Engineer: The target is a SPOR domain-containing protein from Pigmentiphaga humi: MKKLVQTALVALGLSVAMACQAAETPEPGQRMSPEQLAQWGQLRSYTAGSSRLRVLPVPPADGEGVLLLSSQDVVGLSRNEVLVVGASEDQVRAAASVPAPVSVQYMAPTGSALLRYAEFGQAVAALKALKTNLPGATVRLPVQWEKTPVPR

The starting minibinder is: DDDDFEEYIEMLDDGDFDEYSVDMDATVFLSKILKEYKDADLTFRYPKDGNREVTLFILRKPDTGEIIFLLFDKEDGKLEGYYKNKSDDDD

Here is the predicted structure of the unmutated complex.
């Protein structure tokens, strides 16, 4: 797909081929150009910790989670998850009532929990609530900012 | 979900990373390093099944390019790997 589309863009003409390229799903690690961003207008923003994140209107290629845009216009991937480290399973489950996660996976050997949410806004709200409710724990919202490695 | 896990491990093998060890409990170390790197981007992977039985934490400071890989055994939580990319400017 990418190889054929990129080659065809060079050979066929800019307007039609650029529209096809603009329809491709951005990938983590990609820096978006002003031209690419202009097509979407104003994006919904969230503050996650000290980071301001904008949500792209295009879903990830596999359909799970959201694509995000950093303040430097780099694409990231979130699975709508919050990670808690340093709290017991009972503490995590008791603290994670609002918003309610879709799932809680507790990983006892590292004292960590992965909480998944239906929507990114819920994950951001949960990040804030869990930081408040579990002040002795580390609460983070993981985002993949690096490119997915390609096979050699 | 776990298809790209081996590709993250290949980043480690392919890049300029130094290996480190710590003399403390792995859970205490994890909490400490996550607090120390609170401004770093966090990638977390927990493969459900597969040949590799580790939990992966990747911390990346976008302003300096510093990258840390932490690998913990999924069953006993021992630190299996602690790697940091080589830096020209920062130690």
């Amino acid at each position: 797909m990418k190889k054929l589309v990129q080659t065809a863009l060079v050979a066929l003409g800019l307007s039609v081929a650029m529209a096809c390229q603009a329809a491709e799903t951005p990938e983590p690690g990609q820096r978006m150009s002003p031209e690419q961003l202009a097509q979407w207008g104003q994006l919904r923003s969230y503050t996650a910790g000290s980071s301001r994140l904008r949500v792209l209107p295009v879903p990830p290629a596999d359909g799970e989670g959201v694509l995000l845009l950093s303040s430097q216009d780099v694409v990231g991937l979130s699975r709508n998850e919050v990670l808690v480290v340093g709290a017991s399973e009972d503490q995590v489950r008791a603290a994670a009532s609002v918003p309610a996660p879709v799932s809680v996976q507790y990983m006892a050997p590292t004292g960590s929990a992965l909480l998944r949410y239906a929507e990114f806004g819920q994950a951001v709200a949960a990040l804030k609530a869990l930081k408040t409710n579990l002040p002795g724990a580390t609460v983070r919202l993981p985002v993949q900012w690096e490119k997915t490695p390609v096979p050699r | 979900d776990d298809d790209d896990f081996e590709e993250y491990i290949e980043m480690l093998d392919d890049g300029d990373f130094d290996e480190y060890s710590v003399d403390m409990d792995a859970t205490v170390f994890l909490s400490k390093i996550l607090k120390e790197y609170k401004d770093a981007d966090l990638t977390f992977r927990y493969p459900k099944d597969g040949n590799r039985e580790v939990t992966l934490f990747i911390l990346r400071k976008p302003d300096t390019g510093e990258i840390i890989f932490l690998l913990f055994d999924k069953e006993d939580g021992k630190l299996e790997g602690y790697y940091k990319n080589k830096s020209d400017d920062d130690d």

Where do they meet?

Analyst: The binder covers a largely hydrophobic face formed by target L83, V85, M107, T110 and L114, and its second strand runs alongside the target loop from P142 to E146. All structures and binding changes here are computed, not measured.

Engineer: How does swapping F to L at binder position 29 affect recognition of the target?

Analyst: Predicted recognition improves, and this mutant becomes the parent sequence. Neither side chain makes steady contact from the second helix, but nearby binder A26 and T27 now engage target T110. Leucine may help indirectly, by changing how the helix settles.

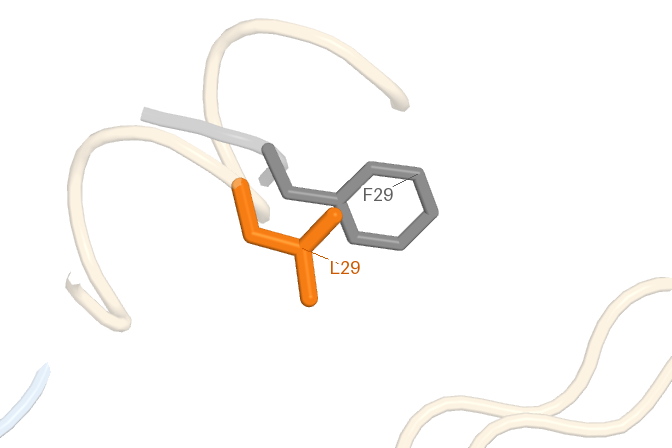
F to L at position 29, with the old side chain gray and the new one orange; target residues, blue in the close-ups, are too distant to appear here. Here and below, any dashes link polar atoms that lie close in one sampled model; a bond that most other predictions lack is treated as absent in the text.

Engineer: Is K to L at position 38 favourable for binding?

Analyst: No, it is predicted to be unfavourable, so the parent sequence stays. Either loop residue only grazes target R140. Binder Y8 loses contact with target E146, but the local contacts offer no clear explanation.

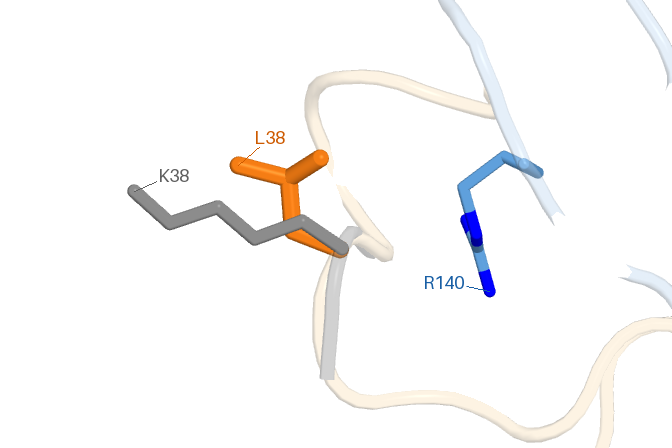
K to L at position 38, with target R140.

Engineer: With D to F at position 76, is binding tightened or loosened?

Analyst: Greatly loosened in the model, so the swap is dropped. The loop aspartate brushes target P109, while phenylalanine finds no steady partner. The binder shifts, and its Y8 loses a hydrogen bond to target E146. A bulky hydrophobic group may disturb this loop.

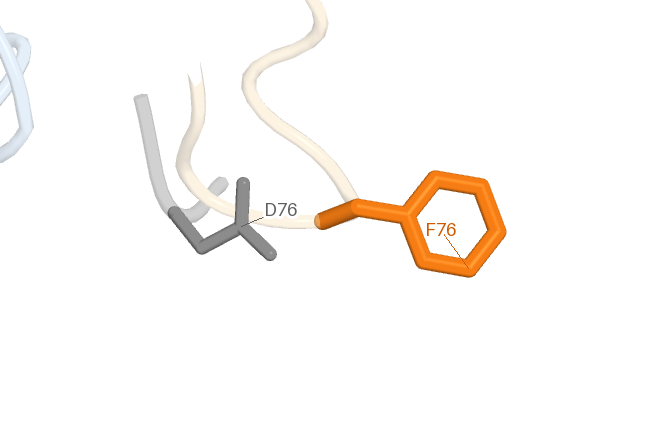
D to F at position 76, with the old binder overlaid on the new pose and no target residue in range.

Engineer: What do L to Y at position 34, E to Q at 75 and D to S at 76 together do to affinity?

Analyst: They sharply reduce predicted affinity and are discarded. In the parent sequence, L34 rests against target V85 and T138, while E75 and D76 skim target P109. The mutant has no reliable placement. Tyrosine might crowd the leucine's spot, but no single swap can be blamed.

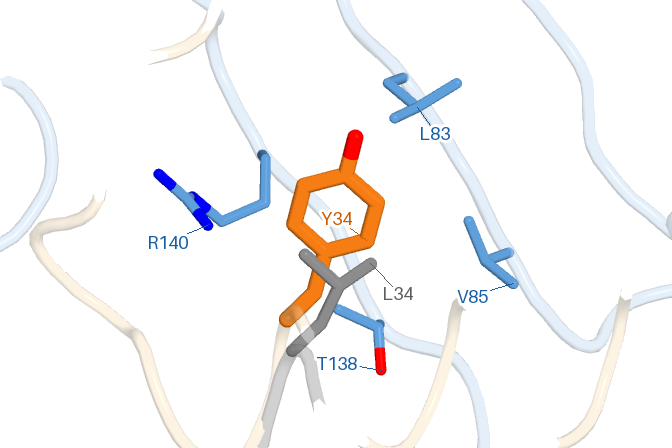
L to Y at position 34, with target L83, V85, T138 and R140.

Engineer: Would D to S at position 1 tighten or loosen the grip?

Analyst: The model has it tightening, and this becomes the parent sequence. Aspartate has no steady contact, and serine only brushes target R79, too little to explain the gain.

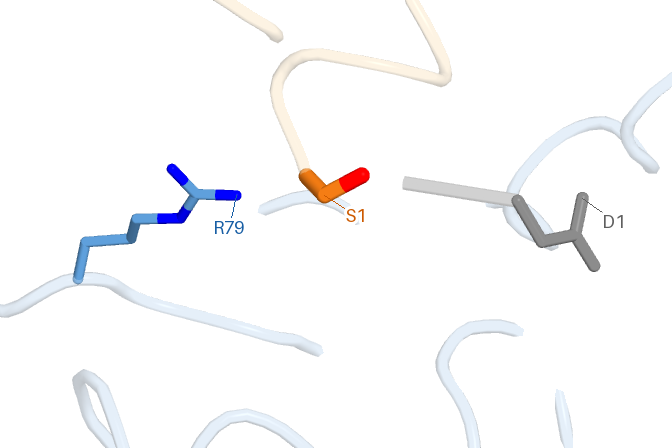
D to S at position 1, with target R79 and the old binder overlaid on the new pose.

Engineer: How does D to S at position 49 affect recognition?

Analyst: Predicted recognition is essentially the same, so the parent sequence stands. Neither residue engages the target steadily from this loop, so the charge seems dispensable.

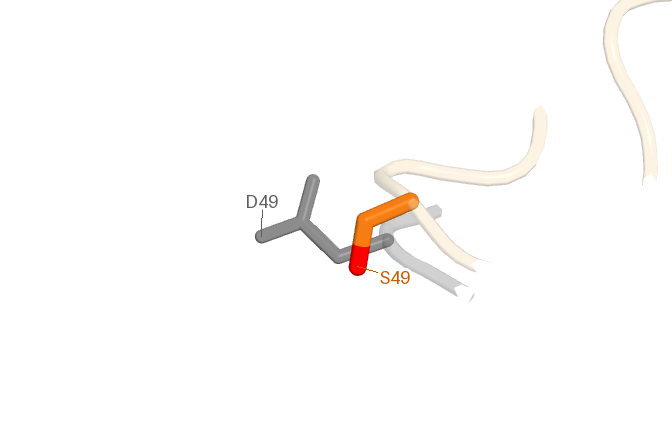
D to S at position 49, with no target residue close enough to draw.

Engineer: Is K to E at position 38 a favourable change?

Analyst: It is predicted to be neutral and is not adopted. Glutamate might attract target R140, but like lysine it hardly reaches it, and new hydrogen bonds from binder L34 and D41 bring no net gain. Since leucine fares worse, this position may prefer a polar residue of either charge.

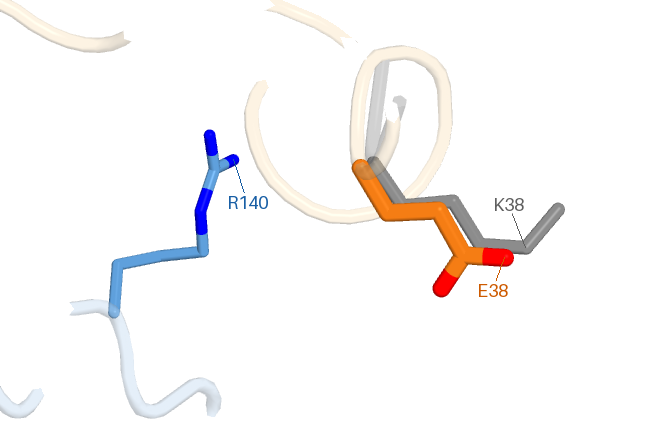
K to E at position 38, with target R140.

Engineer: With A to G at position 26, is binding tightened or loosened?

Analyst: Loosened, by the prediction, so alanine stays. Its methyl group sits against target T110, a contact glycine cannot make. Binder T27 also loses hydrogen bonds to the backbone of target T110 and G111. Glycine's flexibility may additionally unsettle the helix.

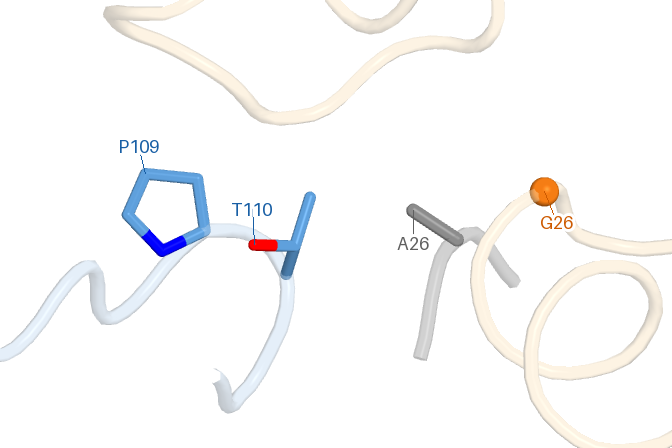
A to G at position 26, with target P109 and T110.

Engineer: What do D to E at position 41, T to V at 43 and R to L at 60 do to affinity?

Analyst: Computed affinity falls steeply, and none is kept. E41 retains the contact with target W145 and bonds to its backbone, but brings negative charge near target E146. Valine lacks the hydroxyl that T43 offers to E146, and leucine loses R60's faint contact with it. Poorer chemistry around that glutamate is a plausible shared cause.

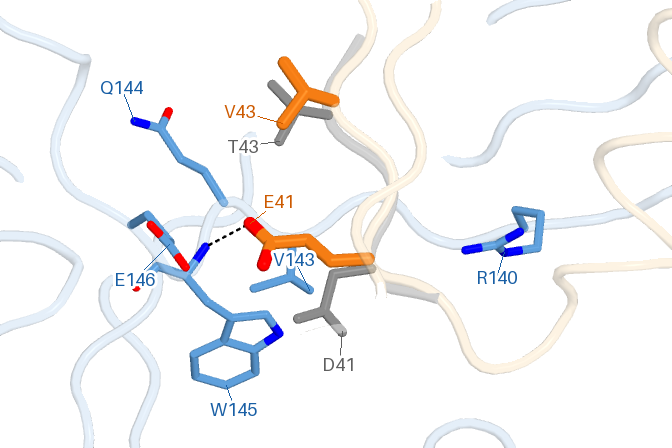
D to E at position 41 and T to V at 43, with target R140 and V143 through E146.

Engineer: Would L to E at position 30, D to E at 41 and F to P at 72 tighten or loosen the grip?

Analyst: They are predicted to loosen it greatly, and are dropped. The original residues lie against target V85, W145 and T110 respectively, whereas the mutant cannot be placed with confidence. Charge beside V85 and proline in a strand could both hurt, though their effects are not separated.

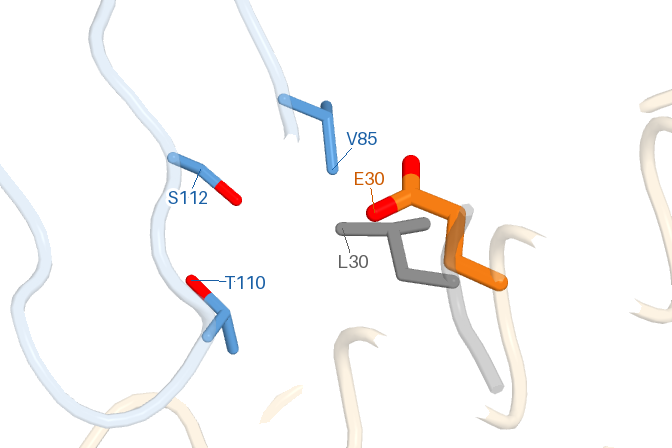
L to E at position 30, with target V85, T110 and S112.

Engineer: How does E to R at position 75 affect recognition?

Analyst: It looks essentially unchanged in the model, so glutamate stays. Both side chains merely skim target P109, which has no charge to favour either.

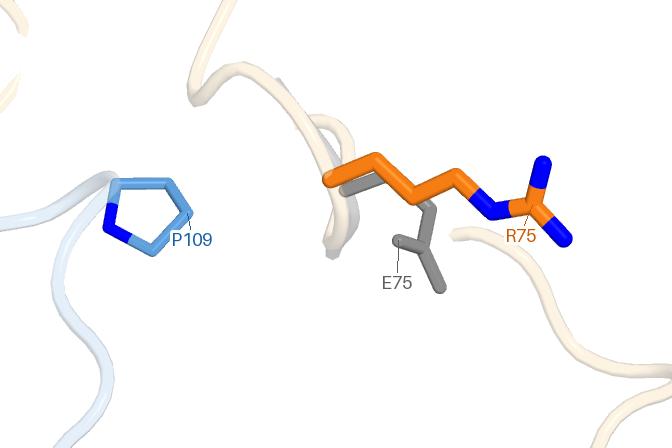
E to R at position 75, with target P109.

Engineer: Are K to E at position 38, D to S at 49 and T to L at 55 favourable together?

Analyst: Yes, the prediction is favourable, and all three enter the parent sequence. E38 still grazes target R140 and S49 has no steady partner. On the third strand, leucine reaches target M107 and T110, where threonine makes no lasting contact. The other two swaps are each neutral alone, so this added hydrophobic contact is the likeliest cause.

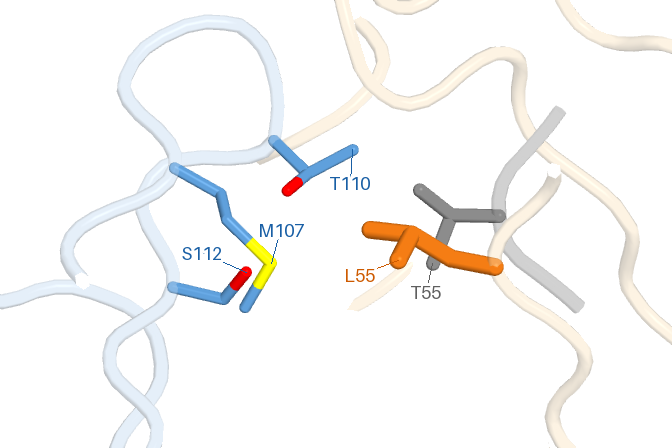
T to L at position 55, with target M107, T110 and S112.

Engineer: With D to P at position 25, V to I at 54 and I to W at 58, is binding tightened or loosened?

Analyst: Tightened, according to the model, and this is the new parent sequence. Positions 25 and 54 have no steady contact before or after. On the third strand, isoleucine meets target P149, while the broader tryptophan also covers E146. Binder Y46 gains a hydrogen bond to target R116, and binder T27 loses its bonds to the target backbone. The credit cannot be divided among the swaps.

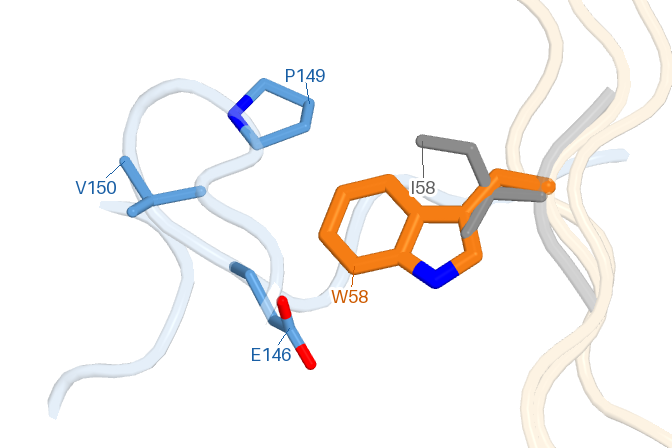
I to W at position 58, with target E146, P149 and V150.

Engineer: What do T to D at position 27, S to R at 31 and A to Y at 40 do to affinity?

Analyst: They leave predicted affinity about level and are not adopted. D27 keeps the contact with target T110 and adds a backbone bond to P109. R31 lies along target V85 and G86, where serine only brushes V85. Position 40 bonds to target R140 through its backbone either way. Binder A26 loses contact with T110, perhaps offsetting the additions.

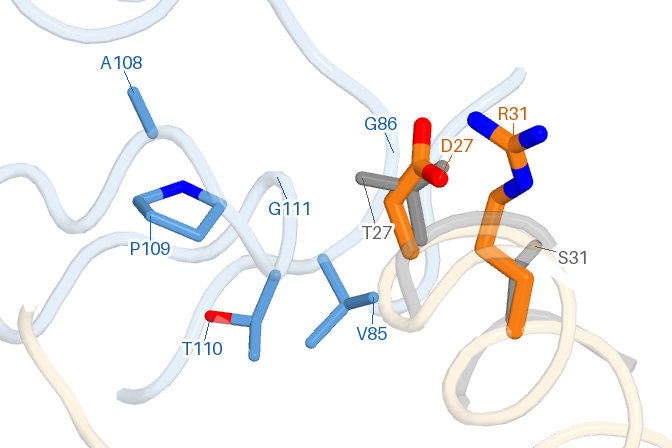
T to D at position 27 and S to R at 31, with target V85, G86 and A108 through G111.

Engineer: Would W to L at position 58 tighten or loosen the grip?

Analyst: Neither, by the prediction, so tryptophan stays. Leucine gives up target P149 and only grazes E146. The ring's contacts therefore seem dispensable, which cautions against crediting them for the earlier gain.

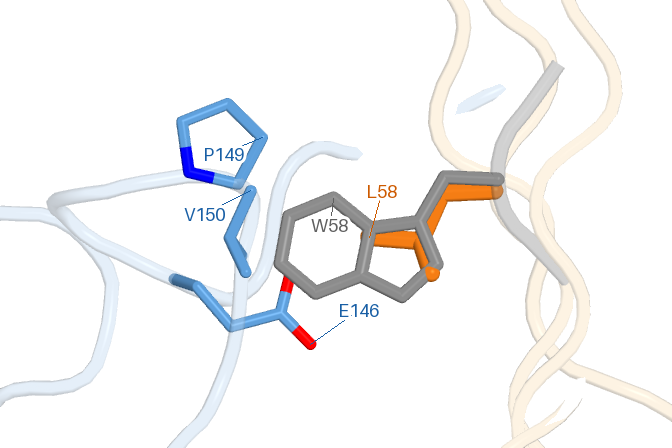
W to L at position 58, with target E146, P149 and V150.

Engineer: How does F to L at position 44 affect recognition?

Analyst: Modelled recognition is much the same, and phenylalanine stays. This second-strand residue keeps target P142 and trades L114 for L83, while binder Y46 takes up L114. The hydrophobic patch apparently accepts either side chain.

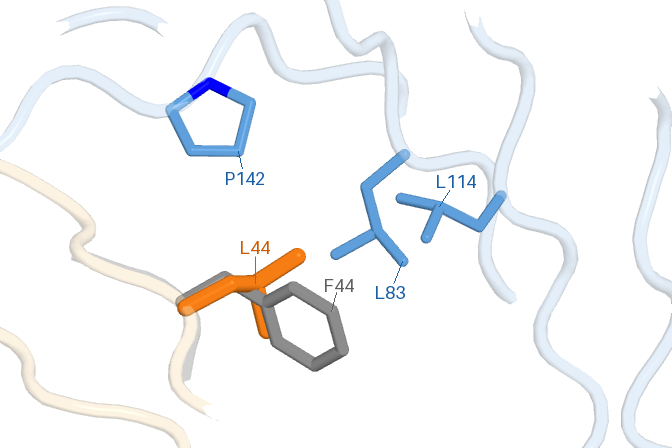
F to L at position 44, with target L83, L114 and P142.

Engineer: Are I to V at position 54, L to D at 55 and W to I at 58 favourable?

Analyst: No, they are predicted to be unfavourable and are dropped. Position 54 still has no steady contact, and I58 keeps target P149 but loses E146. Aspartate scarcely reaches target M107 and T110, which leucine covers. Charge probably suits that patch poorly, though the other swaps also undo part of an improved mutant.

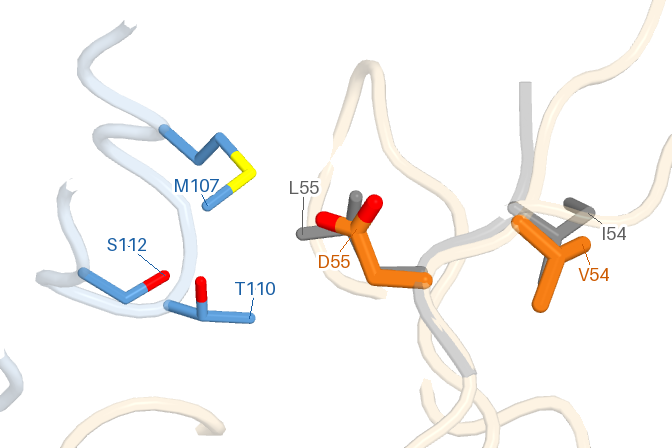
L to D at position 55 and I to V at 54, with target M107, T110 and S112.

Engineer: Which design is best overall?

Analyst: The current parent sequence, predicted to bind far better than the start, with a confidently modelled interface: SDDDFEEYIEMLDDGDFDEYSVDMPATVLLSKILKEYEDADLTFRYPKSGNREILLFWLRKPDTGEIIFLLFDKEDGKLEGYYKNKSDDDD

It carries S1, P25, L29, E38, S49, I54, L55 and W58.

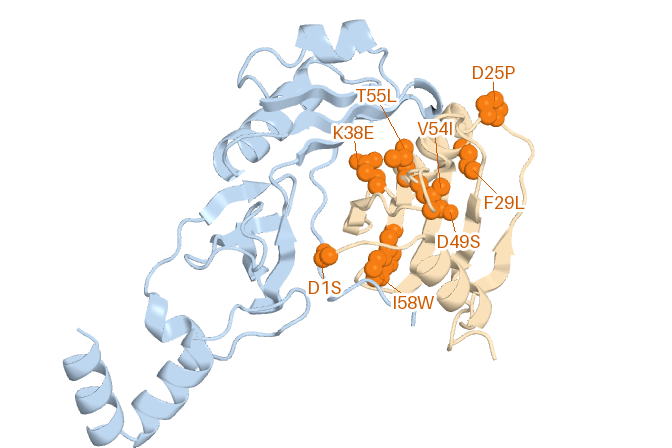
The final complex, with the target pale blue, the binder pale orange and side chains that differ from the start as orange spheres.

Engineer: What does this target want from a binder?

Analyst: The predictions favour hydrophobic cover for its strands and short helix: binder L30 and L34 on target V85, F57 on L83, L55 on M107 and T110, and A26 and F72 on T110. Position 44 takes phenylalanine or leucine against target P142, and position 58, near target E146, takes tryptophan or leucine.

They also favour pairing with the target loop: binder L42 and T43 hydrogen-bond to the backbone of V143, and D41 lies against W145. Nearby, binder Y46 bonds to target R116.

They disfavour glycine at binder position 26, leucine at 38 and phenylalanine at 76. On weaker evidence from combined swaps, avoid charge at 30 or 55, tyrosine at 34, proline at 72, and extra negative charge or lost hydrogen bonding near target E146.